A tryptophan lies midway along a strand of the target, a histidine phosphatase family protein from Actinomycetes. That strand, the nearby helices and a loop bearing acidic residues form the site for a 123-residue nanobody. All structures and binding outcomes here are computed, not measured.

Target sequence: MPDVIRLVTHAELEEATTNDRQLSVSARLEAVLADGRSVVLLDDRGWSQSGPPGIRRYVTAEQIEATARTVVGPDEPFGGRTWEQMEDDHWGHLAGLLRHRGVDVTGGQLARLPHDVVLGERLRAWLA

Starting nanobody: QVQLQESGGGLVQAGSSLRLACAATGSTSNINLMGWYRQAPGKQRGMVAIIDDEGYPTYADSVKGRFTISRDNAKNTVYLQMNSLKPEDTATYYCHASTLRGDPLFIIMFHYWGQGTQVTVSS

Predicted complex (target, then binder):
């Protein structure tokens, strides 16, 4: 298997739960291999955010990109765990998924890869 | 990281009952909503039942009176008791959980989904 060269999170508008006061977005995290193939790491994530009417005027592409990276990233610490332990557990688990597929990578290597966010067509249209 | 593990699906005859369970593990301290959504082939995923951390349920009209959602907060587990099952209840059932995140301008909820469990109701 080729090496992982970057991470990509695909963010897309969830129309059924987006309205004038609420934005809803799904997020799918993929590892991109050196040969251009992608491996899905997380596809069970997303978020909603609620605010004042006309919510679109308060939301930027940059905020969406940052939130997308957060929702596919490590969770906040619990049970006396540190941020570092949460990061190690998260990236270590995802690296394990790749190793089971024959991709040689550590959690630390994954955590340091470039990580792009790609906004889907519906989400780009919503922001325009 | 929140992980959701579903159980209890299967093939049953119309009029039968099934009980679904979904256990949340990981960073569960901020889970404020849990529930069940379903998706039949060719249809969008739709809410079936949700329950908040105080135990207040909300149901889709199509399941009211037949389905009951309950929550065990100590176990971070949600249950869906499905009675009087009909062929139109046939779908993949997905567990859902949400957590609250702090933000100066918004109420932000992160959403987590299970893998899905198949429920098939034959006539």
């Amino acid at each position: 298997m080729p090496d992982v060269i970057r991470l990509v999170t695909h963010a897309e508008l969830e129309e059924a739960t987006t309205n004038d006061r609420q934005l809803s977005v799904s997020a799918r995290l993929e590892a991109v291999l050196a040969d251009g193939r992608s491996v899905v790491l997380l596809d069970d994530r997303g978020w909603s955010q609620s605010g004042p009417p006309g919510i679109r005027r308060y939301v930027t592409a940059e905020q969406i990109e940052a939130t997308a990276r957060t929702v596919v990233g490590p969770d906040e610490p619990f049970g006396g765990r540190t941020w570092e332990q949460m990061e190690d557990d998260h990236w270590g688990h995802l690296a394990g998924l790749l190793r089971h597929r024959g991709v040689d990578v550590t959690g630390g290597q994954l955590a340091r890869l470039p990580h792009d966010v790609v906004l889907g067509e519906r989400l780009r249209a919503w922001l325009a | 990281q929140v992980q959701l593990q579903e159980s209890g699906g299967g093939l049953v005859q119309a009029g039968s009952s099934l009980r679904l369970a979904c256990a949340a593990t990981g960073s569960t301290s901020n889970i404020n909503l849990m529930g069940w959504y379903r998706q039949a082939p060719g249809k969008q995923r739709g809410m079936v039942a949700i329950i908040d951390d105080e135990g207040y349920p909300t149901y889709a009209d199509s399941v009211k009176g037949r389905f009951t959602i309950s929550r065990d907060n100590a176990k971070n587990t949600v249950y869906l008791q499905m009675n009087s099952l009909k062929p139109e209840d046939t779908a993949t059932y997905y567990c859902h959980a949400s957590t609250l995140r702090g933000d100066p301008l918004f109420i932000i909820m992160f959403h987590y989904w299970g893998q899905g469990t198949q429920v098939t109701v034959s006539s």

Numbering runs sequentially along each chain and follows no antibody scheme. In the starting model, the binder's CDR3 and the framework just after it pair with the target backbone at D44, G46, S48 and S50, while CDR1 and the N-terminus reach the loop around target D75. Each candidate is made from the working design, the best one up to that point, and compared with it.

## Candidate 1: R101Y

Binder R101, in CDR3, rests against target E76 and forms a salt bridge with it. Relative to the working design, R101Y makes the predicted interaction far weaker. The mutant cannot be placed on the target reliably, so its contacts are unknown, but losing a positive charge beside an acidic loop is a plausible cause. The starting design stays.

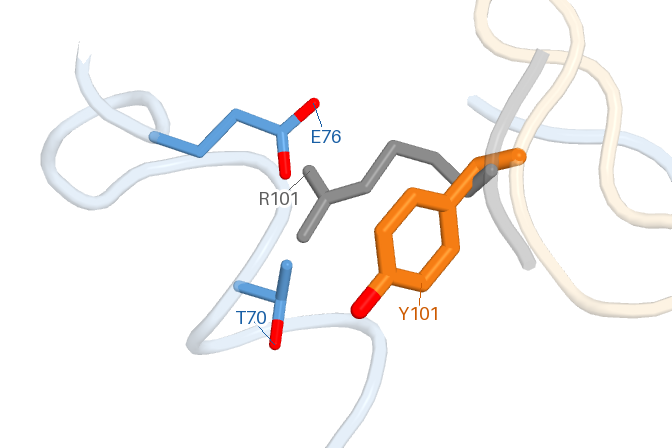
R101Y near target T70 and E76, with the old side chain in gray, the new one in orange and target residues in blue. In every panel, a dashed line is a polar contact in that particular model; the text counts only contacts that most of the models share.

## Candidate 2: S29H+I107E

Binder S29, in CDR1, has no lasting target contact, and I107, in CDR3, shares a backbone hydrogen bond with target S50. S29H+I107E is expected to raise affinity, and it becomes the working design.

H29 now lies against target F78, and E107 keeps the backbone bond. Binder R101 moves its salt bridge from target E76 to D75, binder Q1 bonds to the backbone of target G73, and binder V2 loses its bond to D75. The ring contact at F78 may help, but neither mutation is tested alone, so the credit belongs to the pair.

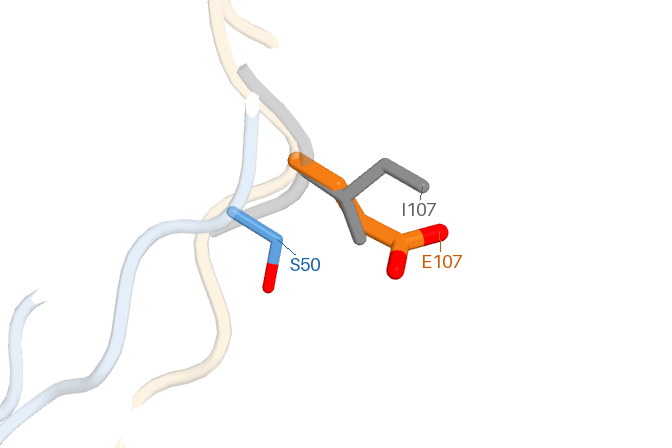
The I107E mutation beside target S50.

## Candidate 3: L105R

Binder L105, in CDR3, only grazes target S50, G51 and P52. Grafting L105R onto the working design loosens its modelled grip, and the mutation is dropped. The arginine brushes target Y58, while neighbouring binder F106 loses contact with target Q49 and V59. The cost may therefore be indirect, through a less well seated F106.

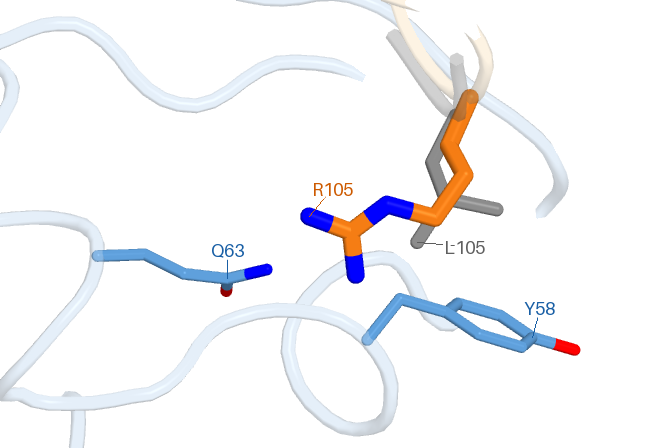
L105R with target Y58 and Q63.

## Candidate 4: R101N

Binder R101 now forms its salt bridge with target D75. R101N makes for a worse binder in the prediction, so arginine stays. The short, neutral asparagine finds no steady partner. Binder I108 gains contact with target W47, and binder F106 loses target S50. The missing charge pair is the likeliest explanation.

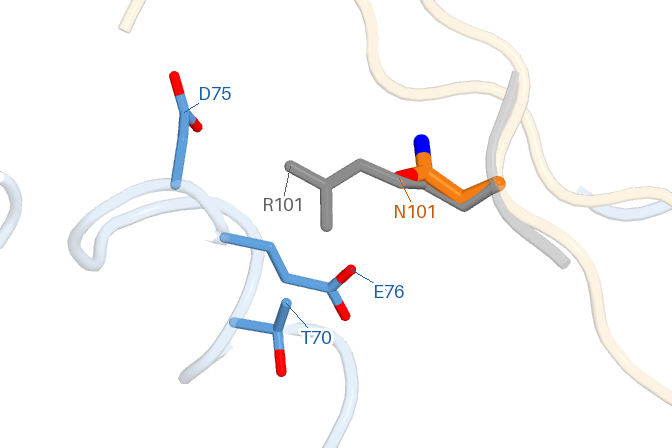
R101N with target T70, D75 and E76.

## Candidate 5: M109S

Binder M109, in CDR3, pairs backbone to backbone with target S48. My read of the prediction for M109S is that it probably makes no real difference, and it is not adopted. Serine keeps the same hydrogen bond, which suggests that the methionine side chain contributes little.

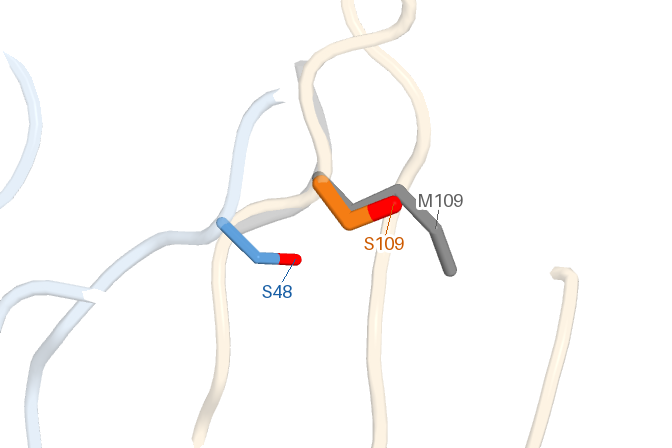
M109S beside target S48.

## Candidate 6: H29G+M109A

Binder H29 leans on target F78, and M109 holds its backbone bond to target S48. Carrying H29G+M109A, the binder is predicted to bind like the working design, which stays as it is.

A109 preserves the bond, G29 has no steady contact, and binder Q1 lets go of target G73. Unless the two mutations offset each other, the histidine's contact with F78 is dispensable, a reason for caution in crediting it for the earlier gain.

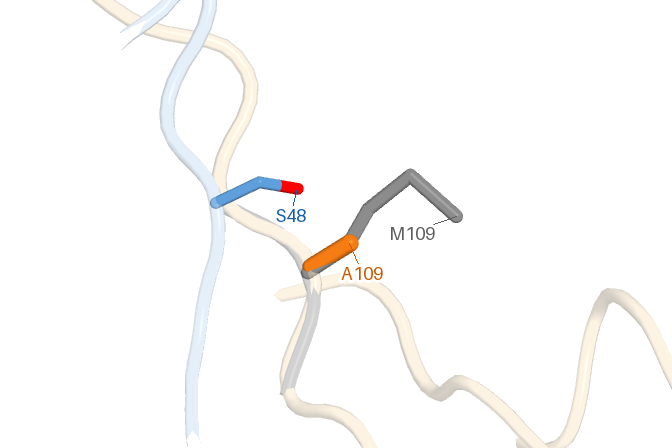
The M109A mutation beside target S48.

## Candidate 7: M109H

Binder M109, the backbone partner of target S48, is exchanged for a polar ring. M109H makes the computed interaction neither stronger nor weaker, and methionine is retained. The backbone bond persists, and binder Q1 gains contact with target R45. Strand pairing uses main-chain atoms, which probably explains why such different side chains are tolerated.

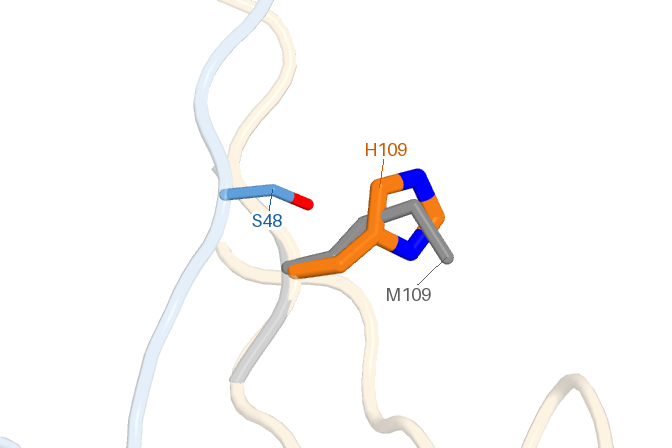
M109H beside target S48.

## Candidate 8: S27H+F110S

Binder S27, in CDR1, touches and hydrogen-bonds to target D75, while F110, in CDR3, nestles against target W47, T67, T70 and V71. S27H+F110S is expected to lower affinity sharply and is set aside.

H27 keeps the hydrogen bond and reaches target F78 and M86, but S110 only skims target G46, W47 and V71. Binder R101 and I108 gain contact with target T70 and W47 respectively, and binder Q1 loses its bond to G73. Removing the phenyl ring from a largely nonpolar patch is the likely cause, though this pair cannot establish that.

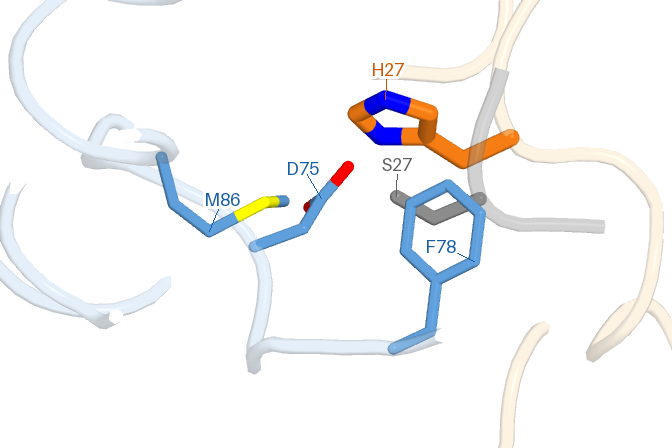
The S27H mutation with target D75, F78 and M86.

## Candidate 9: Y112F

Binder Y112, at the end of CDR3, lies against target R45. Grafting on Y112F improves the predicted grip, and this becomes the working design. Phenylalanine keeps the R45 contact, while binder Q1 loses its hydrogen bond to that residue. The ring appears sufficient without its hydroxyl, but the contacts do not explain the gain.

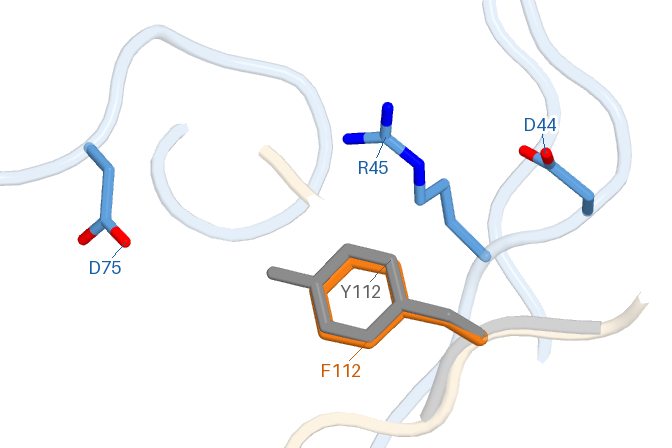
Y112F with target D44, R45 and D75.

## Candidate 10: F110L

Binder F110 sits against target W47, T67, T70 and V71. F110L makes for a far worse binder in the model and is discarded. Leucine makes only glancing contact with target G46, W47 and V71, and binder R101 gives up its D75 salt bridge while settling against target T70. Hydrophobicity alone seems insufficient here, and the patch probably needs the reach and flat face of an aromatic ring.

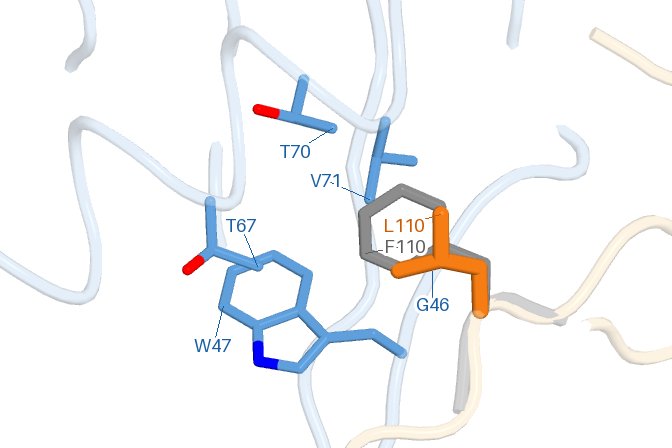
F110L with target G46, W47, T67, T70 and V71.

## Candidate 11: R101N

Binder R101 still pairs with target D75, now in a design carrying F112. I read the prediction for R101N in this setting as a probable large loss in affinity, and arginine stays. Asparagine again has no steady contact. Binder Q1 regains its bond to target R45 and binder I108 meets target W47, but these apparently cannot replace the salt bridge.

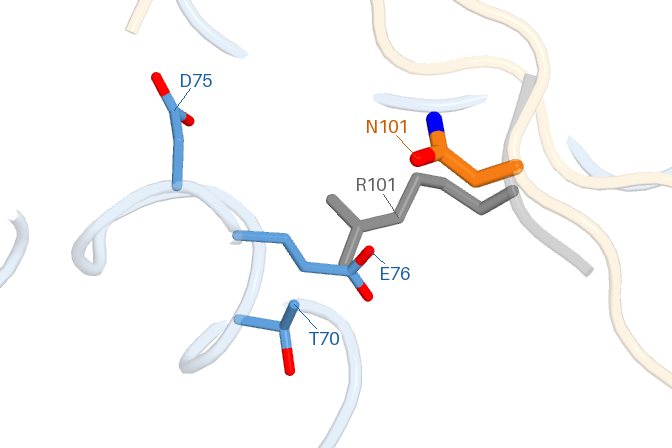
R101N near target T70, D75 and E76.

## Candidate 12: R101T+I108V

In CDR3, binder R101 bridges to target D75 and I108 rests on target Q49. Carrying R101T+I108V, the binder is predicted to bind far worse than the working design, so neither mutation is kept. No dependable bound arrangement emerges. The result fits the other losses of arginine, although the shorter side chain at 108 may contribute.

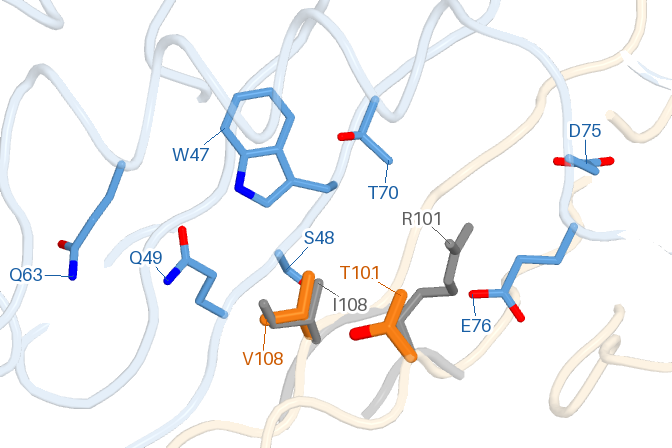
R101T+I108V with target W47, S48, Q49, Q63, T70, D75 and E76.

## Candidate 13: F112V

Binder F112 lies alongside target R45. Relative to the working design, F112V makes the modelled interaction weaker, and phenylalanine stays. Valine still touches R45, but a small branched side chain probably covers the long arginine less well than a ring, and it cannot offer a cation–π interaction.

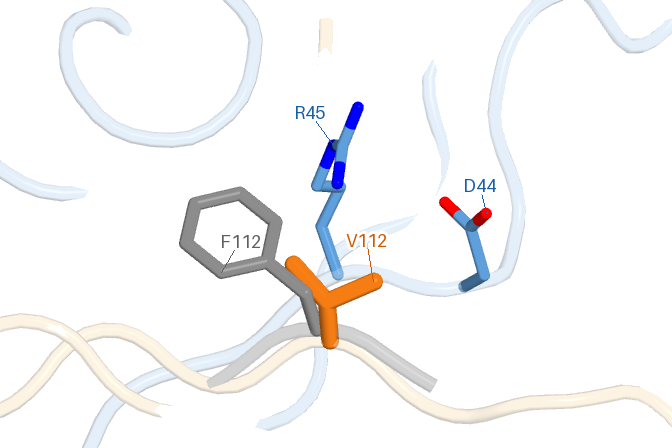
F112V with target D44 and R45.

## Candidate 14: S27D

Binder S27 sits against target D75. S27D is expected to lower affinity and is not carried forward. The aspartate touches target D75 and F78, placing its negative charge close to that of D75. Repulsion probably outweighs the added contact.

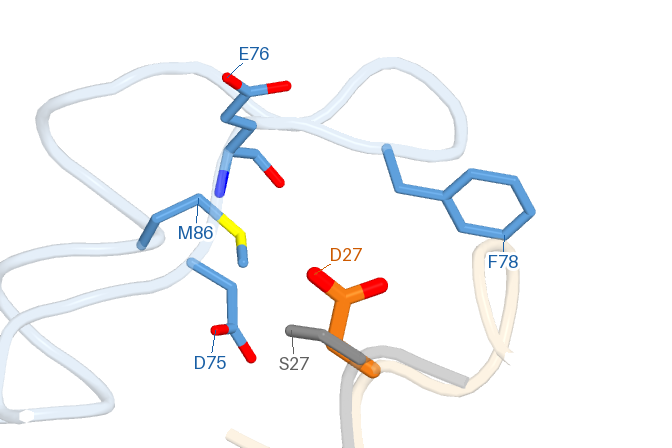
S27D with target D75, E76, F78 and M86.

## Candidate 15: R101F

Binder R101, the salt-bridge partner of target D75, is exchanged for a nonpolar ring. Grafting on R101F greatly loosens the predicted grip, and the working design stands. F101 settles against target T70, while binder F106 loses target V59 and binder F110 loses target T67. Bulk seems to be no substitute for charge at this position.

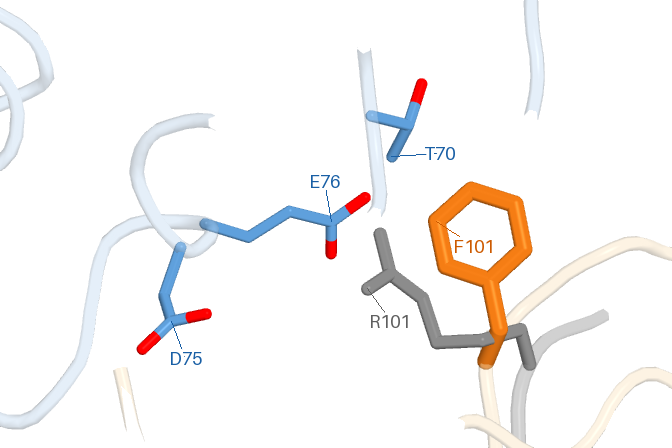
R101F with target T70, D75 and E76.

## Candidate 16: L105G+E107A

Binder L105 lightly brushes target S50, G51 and P52, and E107 pairs with the backbone of S50. L105G+E107A makes for a far worse predicted binder and is dropped. The modelled complex is too uncertain to give contacts. Glycine may make CDR3 too flexible, or the glutamate may matter beyond its backbone bond, and the two effects cannot be separated.

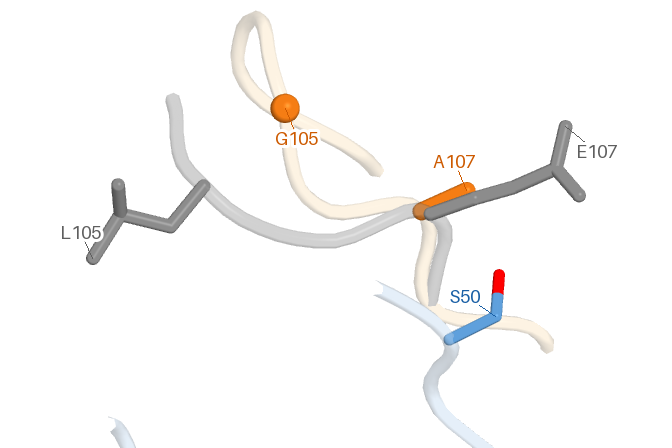
L105G+E107A near target S50.

## Candidate 17: D53N

Binder D53, in CDR2, has no consistent contact with the target. On the computed result, D53N probably makes no real difference, and aspartate is retained. Asparagine finds no steady partner either, as fits a position outside the interface.

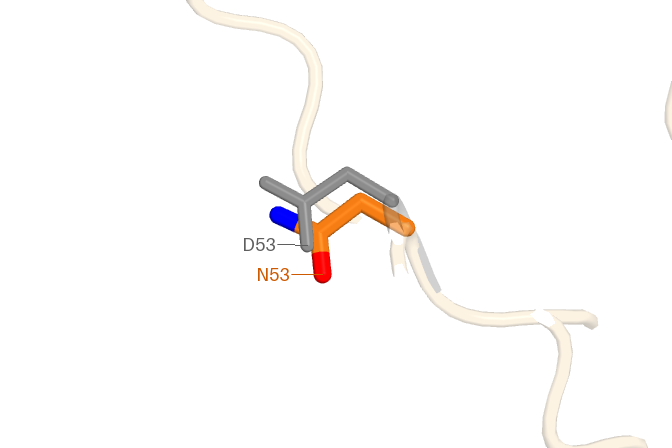
D53N, with no target residue close enough to be drawn.

## Candidate 18: S27I

Binder S27 rests against target D75. Carrying S27I, the binder is predicted to bind better than the working design, and the mutation is kept.

Isoleucine itself only grazes D75, but its neighbours rearrange. Binder T28 now hydrogen-bonds to D75, and binder H29 leaves target F78 to bond with target E76. Binder Q1 trades its bond to target G73 for contact with target H93. The gain probably comes from repositioning CDR1 so that its polar groups meet the acidic loop.

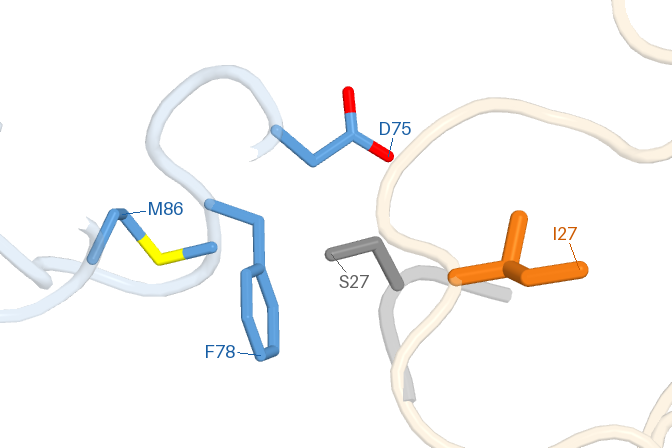
S27I with target D75, F78 and M86.

## The resulting design

The best design overall is candidate 18, which carries S27I+S29H+I107E+Y112F. It is predicted to bind far better than the starting nanobody, with moderate confidence in the modelled interface.

Final sequence: QVQLQESGGGLVQAGSSLRLACAATGITHNINLMGWYRQAPGKQRGMVAIIDDEGYPTYADSVKGRFTISRDNAKNTVYLQMNSLKPEDTATYYCHASTLRGDPLFEIMFHFWGQGTQVTVSS

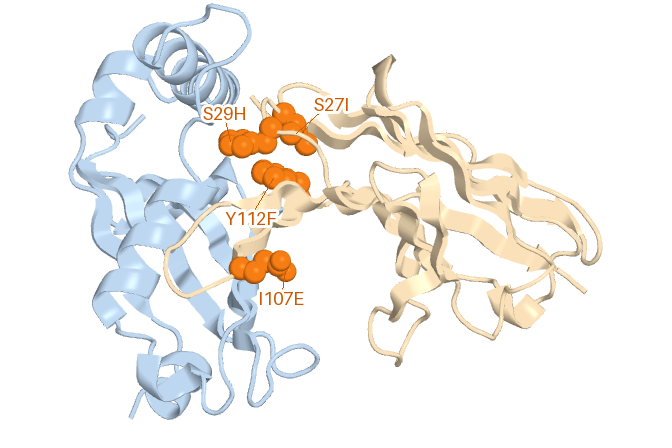
The whole final complex, with the target in pale blue, the binder in pale orange and side chains that differ from the start as orange spheres.

## What the target wants

The predictions favor a binder that pairs with the target strand, using the backbones of binder 107, 109, 111 and 113 against target S50, S48, G46 and D44. Along that stretch they favor phenylalanine at binder 110, against target W47, T70 and V71, and phenylalanine over tyrosine or valine at 112, against target R45. Binder F106 covers target Q49, S50, I55, Y58 and V59, and binder H111 hydrogen-bonds to target S48, though neither is varied here.

At the acidic loop, the predictions favor arginine at binder 101 to pair with target D75. They also favor isoleucine at binder 27, with T28 and H29 supplying hydrogen bonds to target D75 and E76. Glutamate at binder 107 is supported only in combination with other changes. Binder 109 accepts varied side chains, and 53 tolerates asparagine.

The changes to avoid, by these predictions, are a neutral residue at binder 101, a smaller nonaromatic one at 110 or 112, and a negative charge at 27. Binder L105 is also best left alone despite its light contact, since both candidates that replace it are predicted to bind worse.